Q: A phenylalanine on this target, an RNA-binding protein or possibly one domain of it, sits where all three CDR loops of a nanobody meet.

The target sequence is: MATLTLPLKSEYFEAIKQGEKREEFRLVTPYWRKRLEGRCYDSIELTCGYPKRDDLSRRLKRPWKGYRITTLTHPHFGDEPVQVYAINVEQ

The starting nanobody is: QVQLQESGGGLVQAGGSLRLSCAASGNISSILLVGWYRQAPGKERELVASISNRGSTYYADSVKGRFTISRDNAKNTVYLQMNSLKPEDTAVYYCAANLPEEFTFSLNYSVYFPYWGQGTQVTVSS

Here is the predicted structure of the unmutated complex.
Amino acid sequence: MATLTLPLKSEYFEAIKQGEKREEFRLVTPYWRKRLEGRCYDSIELTCGYPKRDDLSRRLKRPWKGYRITTLTHPHFGDEPVQVYAINVEQ
Amino acid sequence: QVQLQESGGGLVQAGGSLRLSCAASGNISSILLVGWYRQAPGKERELVASISNRGSTYYADSVKGRFTISRDNAKNTVYLQMNSLKPEDTAVYYCAANLPEEFTFSLNYSVYFPYWGQGTQVTVSS
């Protein structure tokens, strides 16, 4: 049983908890490739910051539903395409 | 992991110029984005400008044509050249950074910056 844990800023965590944010994004980098590609997870755990282990109010555990790789533009990068993992964080 | 120190703030007359510096500890070549934010009294922090590790820049509409962000990797420093300053530019200016592994963004495309400097005051008198 393997869990991917993603610490998040509070507004990202709350948006996911409320169902408003359905994907969490990470750049395609060697680090994220190693953590995501070819890995078998059973669940994903989203945390609000770095809570203590027993602080369940700041933890949200959901089934692992995988990711997609996509390319997007973002204002900070002008016209350059940015390749990201879009990790499914839906309940 | 990344420590940031701003400098170059101060008091300046309207129409004047200032150059802010953001010195980074650690490996600046691995930093994905450096952003300058500002916060005026009673207002929320707002993004002013950013520069990517590849040199792509972003400017808020309120500063376009007046402010220039640049990056000197050899000195581990990012600069904000502020020209034609107005009293409305009065604020505490903060440097913020992220790493490629920490890149993410909100529903409104606001980028997450986990590392922040302590701020430098810029005051523009009329």

How do they fit together?

A: That phenylalanine is the target's F77, surrounded by binder residues L32, L33, S52, S56 and F103. CDR2 also reaches the target's E80, while CDR3 spreads across its Y12, E24, F25 and H74. Numbering runs sequentially along each chain, without an antibody scheme. Every structure and binding outcome here is computed, and none comes from measurement.

Q: In CDR2, S56 rests against the target's F77 and hydrogen-bonds to its E80. What does S56P do?

A: Predicted affinity decreases sharply, and no reliable bound arrangement emerges. Proline removes the hydroxyl and constrains the backbone, either of which could upset this loop.

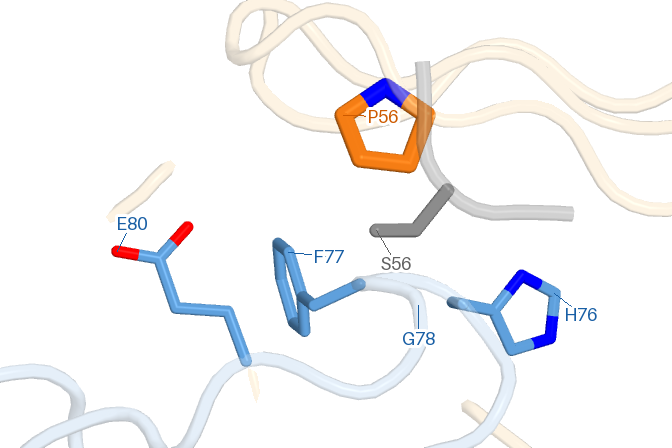
S56P is shown near target F77 and E80, with the old side chain gray, the new one orange and target residues blue. These views use one predicted model apiece and draw its polar contacts as dashes; only those that persist from model to model count as bonds in the text.

Q: What about R54S+L107I? In CDR2, R54 forms a salt bridge with target E80, and in CDR3, L107 lies against target E20 and K21.

A: This mutant is far less likely to bind, by the model, and its placement is uncertain. Losing the charge pair is a plausible cause, but the branching change at 107 could also contribute.

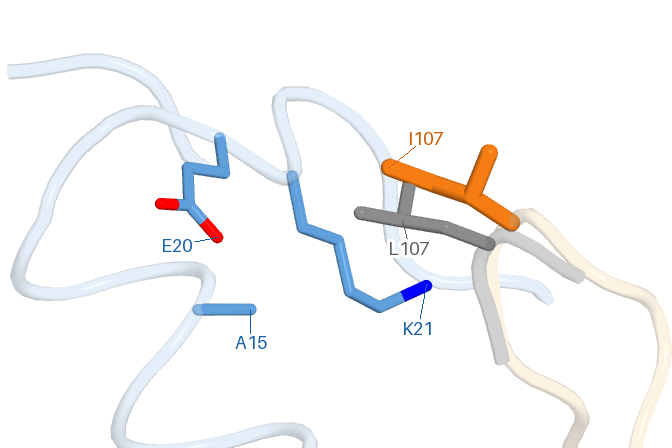
L107I is shown with target A15, E20 and K21.

Q: L32 in CDR1 touches the target's L27 and F77. How does L32W fare?

A: It is computed to be unfavorable. There is no dependable complex to inspect, though the broad indole ring may fit poorly where leucine sits.

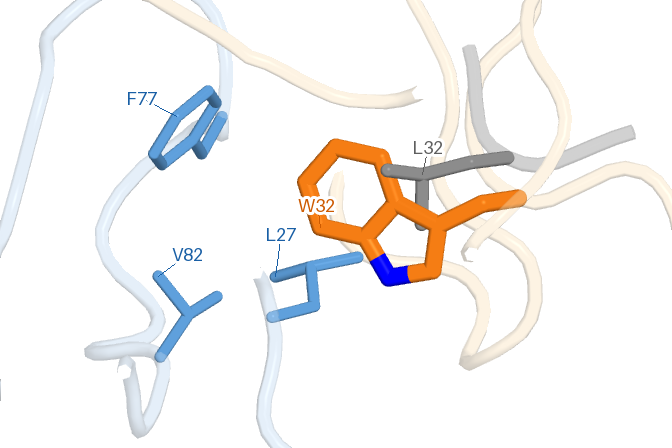
L32W appears beside target L27, F77 and V82.

Q: Y58W+Y112Q replaces two tyrosines. Y58 in CDR2 contacts target P75, while Y112 in CDR3 contacts target K9 and Y12, with a backbone hydrogen bond to the latter. What happens?

A: The pair is expected to reduce affinity, and the binding geometry is unresolved. Either extra bulk at 58 or the missing ring at 112 could be responsible.

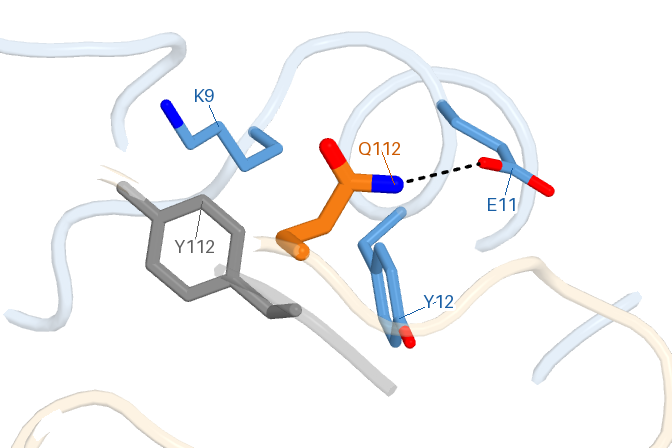
Y112Q is shown with target K9, E11 and Y12.

Q: And Y109L+Y112E? Besides changing Y112 again, it alters CDR3's Y109, which leans on target H74 and makes a backbone hydrogen bond to it.

A: Predicted affinity decreases, with no convincing docked structure. Removing both aromatic rings may cost CDR3 some packing, but their effects cannot be separated.

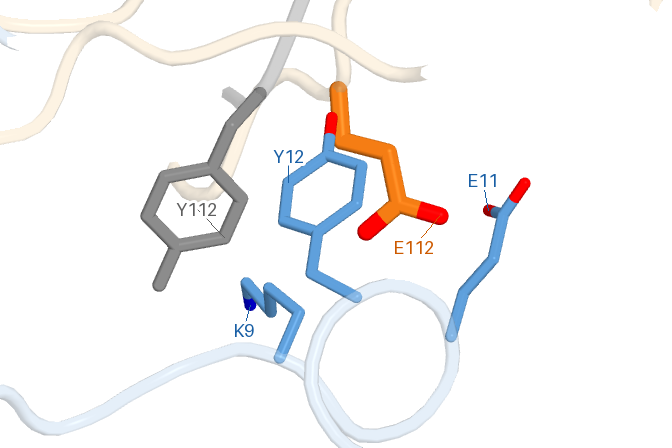
Y112E appears near target K9, E11 and Y12.

Q: S110 in CDR3 makes a backbone hydrogen bond to target Y12. What comes of S110N?

A: By the model, this mutant is less likely to bind, and it cannot be placed reliably. Asparagine could make the same backbone bond, so that contact does not explain the result.

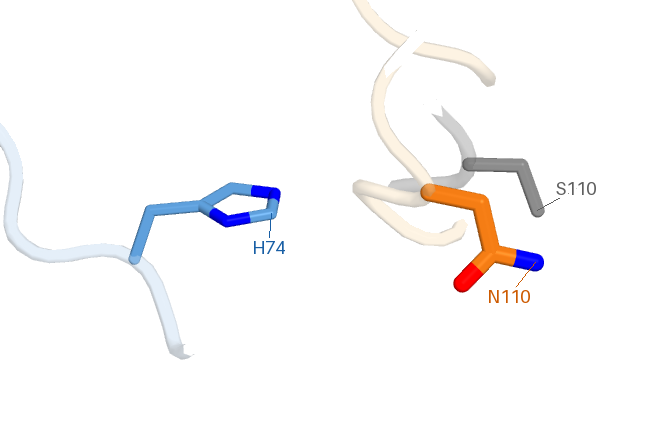
S110N is shown beside target H74.

Q: P100 in CDR3 only grazes the target's L27 and T29. What does P100I do?

A: It is computed to be strongly unfavorable and yields no trustworthy complex. Such light contact explains little, so the proline may matter by shaping the loop.

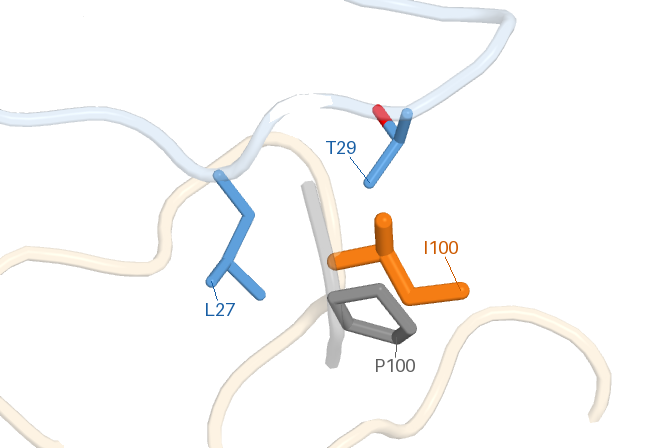
P100I is shown with target L27 and T29.

Q: In CDR3, T104 touches target Y12 and hydrogen-bonds to E24 and the backbone of F25. Its neighbor F105 meets target F25, L72 and H74, with a backbone hydrogen bond to K21. What about T104S+F105I?

A: Together they are expected to reduce affinity greatly, and the bound position is unclear. Serine lacks the methyl that may orient threonine's hydroxyl, while isoleucine branches close to the backbone. Either could disturb the fit.

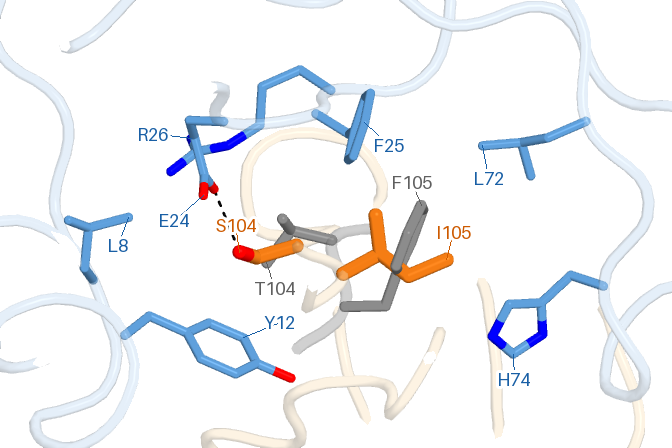
T104S and F105I appear among target Y12, E24, F25, L72 and H74.

Q: L33 in CDR1 sits against target H76 and F77. How does L33V+S56M fare, given that it also replaces the serine bonded to target E80?

A: Predicted affinity decreases steeply, without a well-defined complex. Valine may fall short of the target's rings, and methionine cannot reproduce serine's hydroxyl bond, but neither mutation is tested alone.

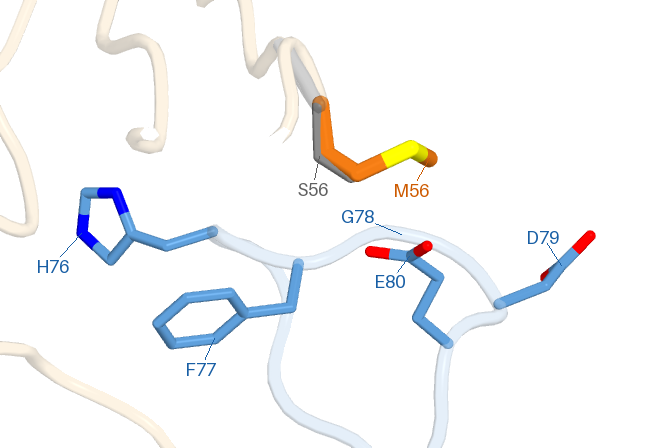
S56M, with the mutant laid onto the earlier design's pose, is shown near target H76, F77 and E80.

Q: What does F105L do by itself, replacing the ring that meets target F25, L72 and H74?

A: It is computed to be strongly favorable, and this mutant becomes the best design so far. L105 keeps the backbone bond to target K21 and the contact with F25, but leaves L72 and H74. Binder Y109 shifts its packing from target H74 to F25, binder R54 now also rests on target E80, and binder S110 loses its bond to target Y12. The smaller leucine may let CDR3 settle better around the target's F25.

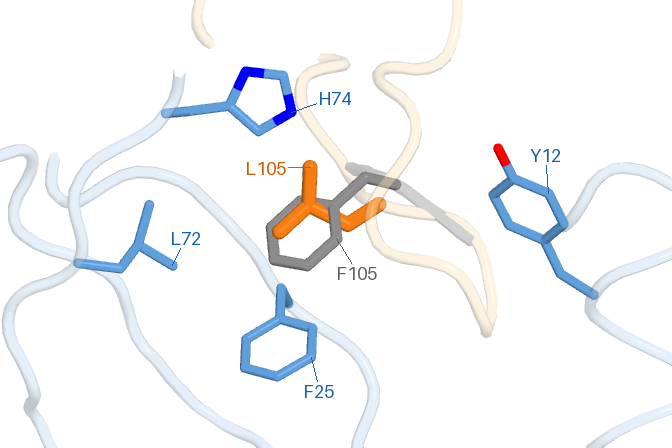
F105L is shown with target Y12, F25, L72 and H74.

Q: With F105L carried forward, what about T104R? The threonine still touches target Y12 and bonds to E24 and the F25 backbone.

A: The model makes this mutant much less likely to bind. R104 loses those contacts and lies against the target's R26, another positive charge. Binder L105 gains contact with target L72 but loses its bond to K21, and binder L107 leaves target E20. Lost hydrogen bonds and charge repulsion probably both count.

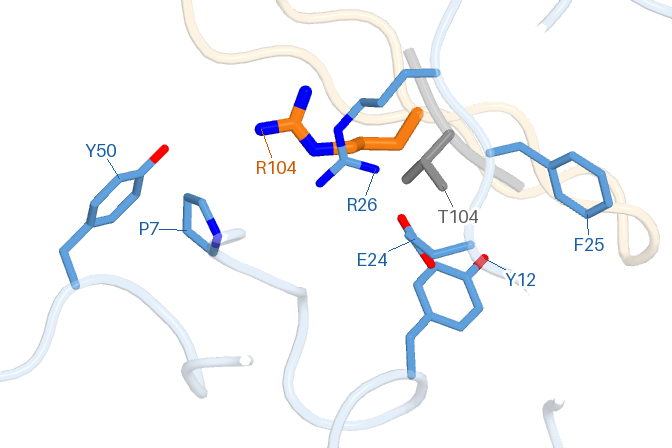
T104R appears among target Y12, E24, F25 and R26.

Q: S106 in CDR3 rests on the target's Y12. How does S106I turn out?

A: A large decrease in predicted affinity follows, and no clear binding mode remains. The space beside that ring may suit only a small side chain.

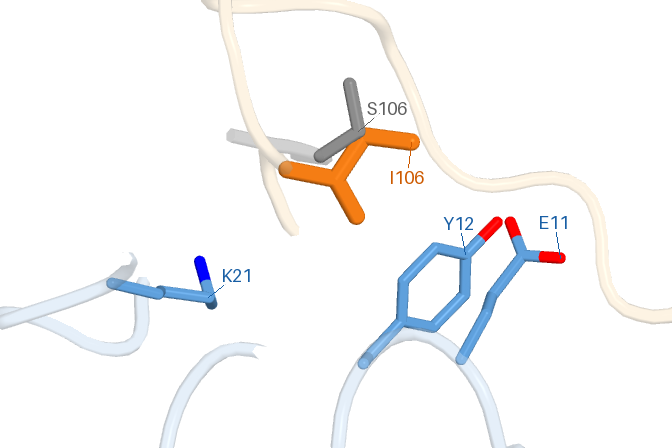
S106I is shown near target E11, Y12 and K21.

Q: L105Y+S106N changes that same serine, along with the leucine contacting target F25 and K21. What is the result?

A: The combination is computed to be highly unfavorable, leaving the interface undetermined. Both side chains grow, so crowding is plausible, though it cannot be pinned on either one.

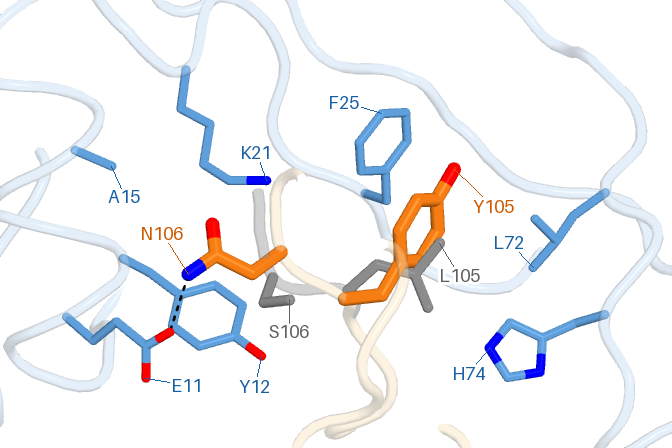
L105Y and S106N appear with target Y12, K21, F25 and H74.

Q: Back in CDR1, what does L32F do to the leucine lying against target L27 and F77?

A: It is expected to reduce affinity substantially. F32 still touches both, but binder S50 loses its hydrogen bond to target H76, and binder S52 and S56 come away from target F77. The ring seems to dislodge CDR2, and together with L32W this suggests that aromatic shapes suit the position poorly.

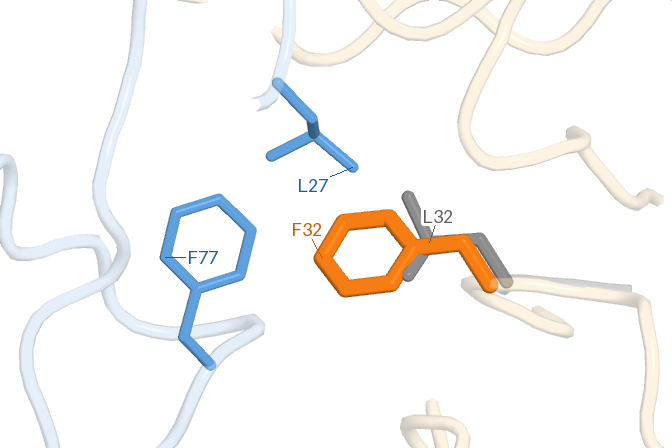
L32F is shown beside target L27 and F77.

Q: F113 in CDR3 just brushes the target's H76. What about F113L?

A: Predicted affinity is essentially unchanged, so the best design so far keeps F113. Leucine makes similarly faint contact, which suggests that little depends on the ring.

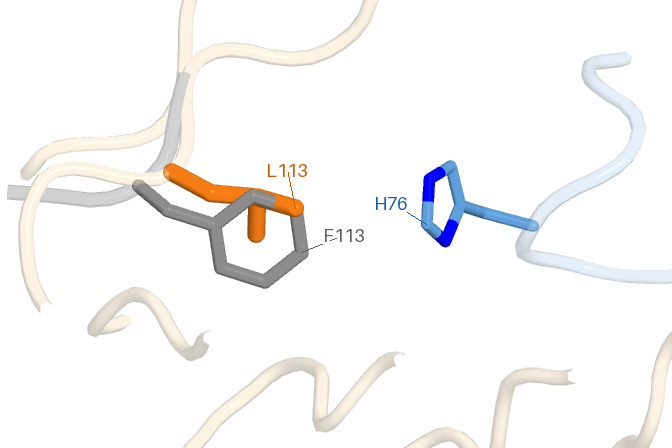
F113L is shown near target H76.

Q: N98 in CDR3 has no lasting contact with the target. What does N98L do?

A: It is expected to enhance affinity, and it joins F105L in the best design so far. L98 makes no consistent target contact either. Elsewhere, binder S56 gains a hydrogen bond to the backbone of target F77, while binder Y112 stops packing against target Y12. The effect is presumably indirect, perhaps through packing within the nanobody.

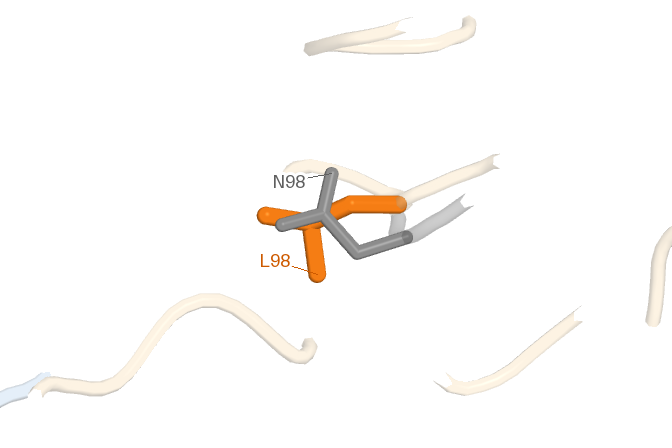
N98L is shown with no target residue close enough to draw.

Q: Binder Y112 now rests only on the target's K9. How does Y112D fare?

A: By the model, it is less likely to bind. D112 keeps that contact and adds a salt bridge to K9, yet binder S56 loses its bond to the target's F77 backbone. The charge pair may not repay the loss of tyrosine, in keeping with the mutants containing Y112Q and Y112E.

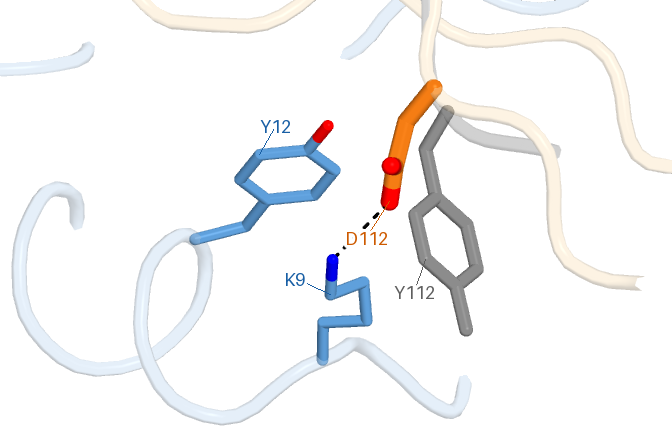
Y112D appears with target K9 and Y12.

Q: In CDR2, N53 makes no regular target contact, and Y58 leans on target P75. What comes of N53S+Y58N?

A: Predicted affinity increases, and both mutations are kept. S53 also lacks a stable contact, N58 still meets target P75, and binder S56 gains packing against target E80. Smaller side chains may help CDR2 settle, but neither mutation can take the credit alone.

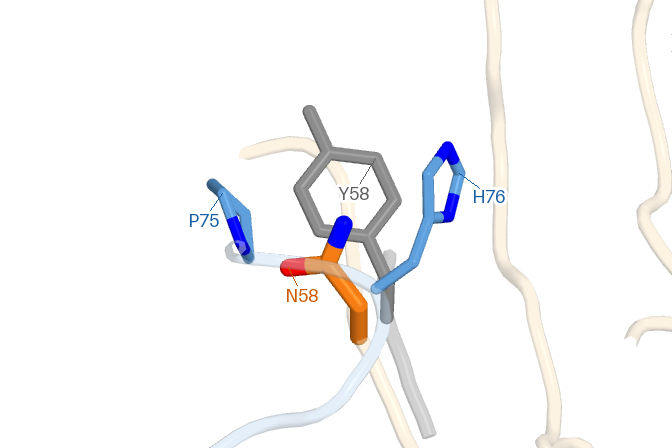
Y58N is shown beside target P75 and H76.

Q: Which design is best overall?

A: The one carrying N53S+Y58N+N98L+F105L. Its predicted affinity is far above that of the starting nanobody, and its interface is modelled with confidence.

Its sequence is: QVQLQESGGGLVQAGGSLRLSCAASGNISSILLVGWYRQAPGKERELVASISSRGSTNYADSVKGRFTISRDNAKNTVYLQMNSLKPEDTAVYYCAALLPEEFTLSLNYSVYFPYWGQGTQVTVSS

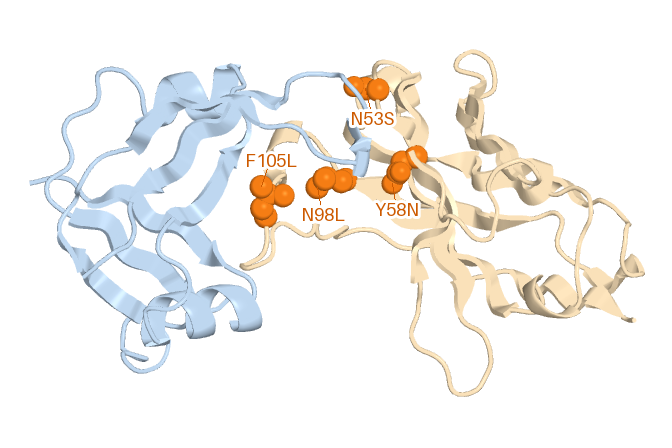
The whole final complex shows the target in pale blue and the binder in pale orange, with side chains that differ from the start as orange spheres.

Q: What does this target want from a binder?

A: The predictions favor hydrophobic packing around the target's F77, supplied by binder L32, L33 and F103, with leucine preferred over an aromatic ring at 32. Beside that patch they favor polar CDR2 residues: S50 bonds to target H76, while S52, S56 and the positively charged R54 engage target E80.

In CDR3, they favor threonine at 104 for hydrogen bonds to target E24, R26 and the F25 backbone, leucine at 105 and tyrosine at 109 against target F25, a small serine at 106 against target Y12, and tyrosine at 112 against target K9. Proline at 100 and leucine at 98 appear to help indirectly, and serine at 53 with asparagine at 58 is favored as a pair.

They argue against proline at 56, arginine at 104, added bulk at 106, asparagine at 110, and trading the ring at 112 for a negative charge, even when a salt bridge results.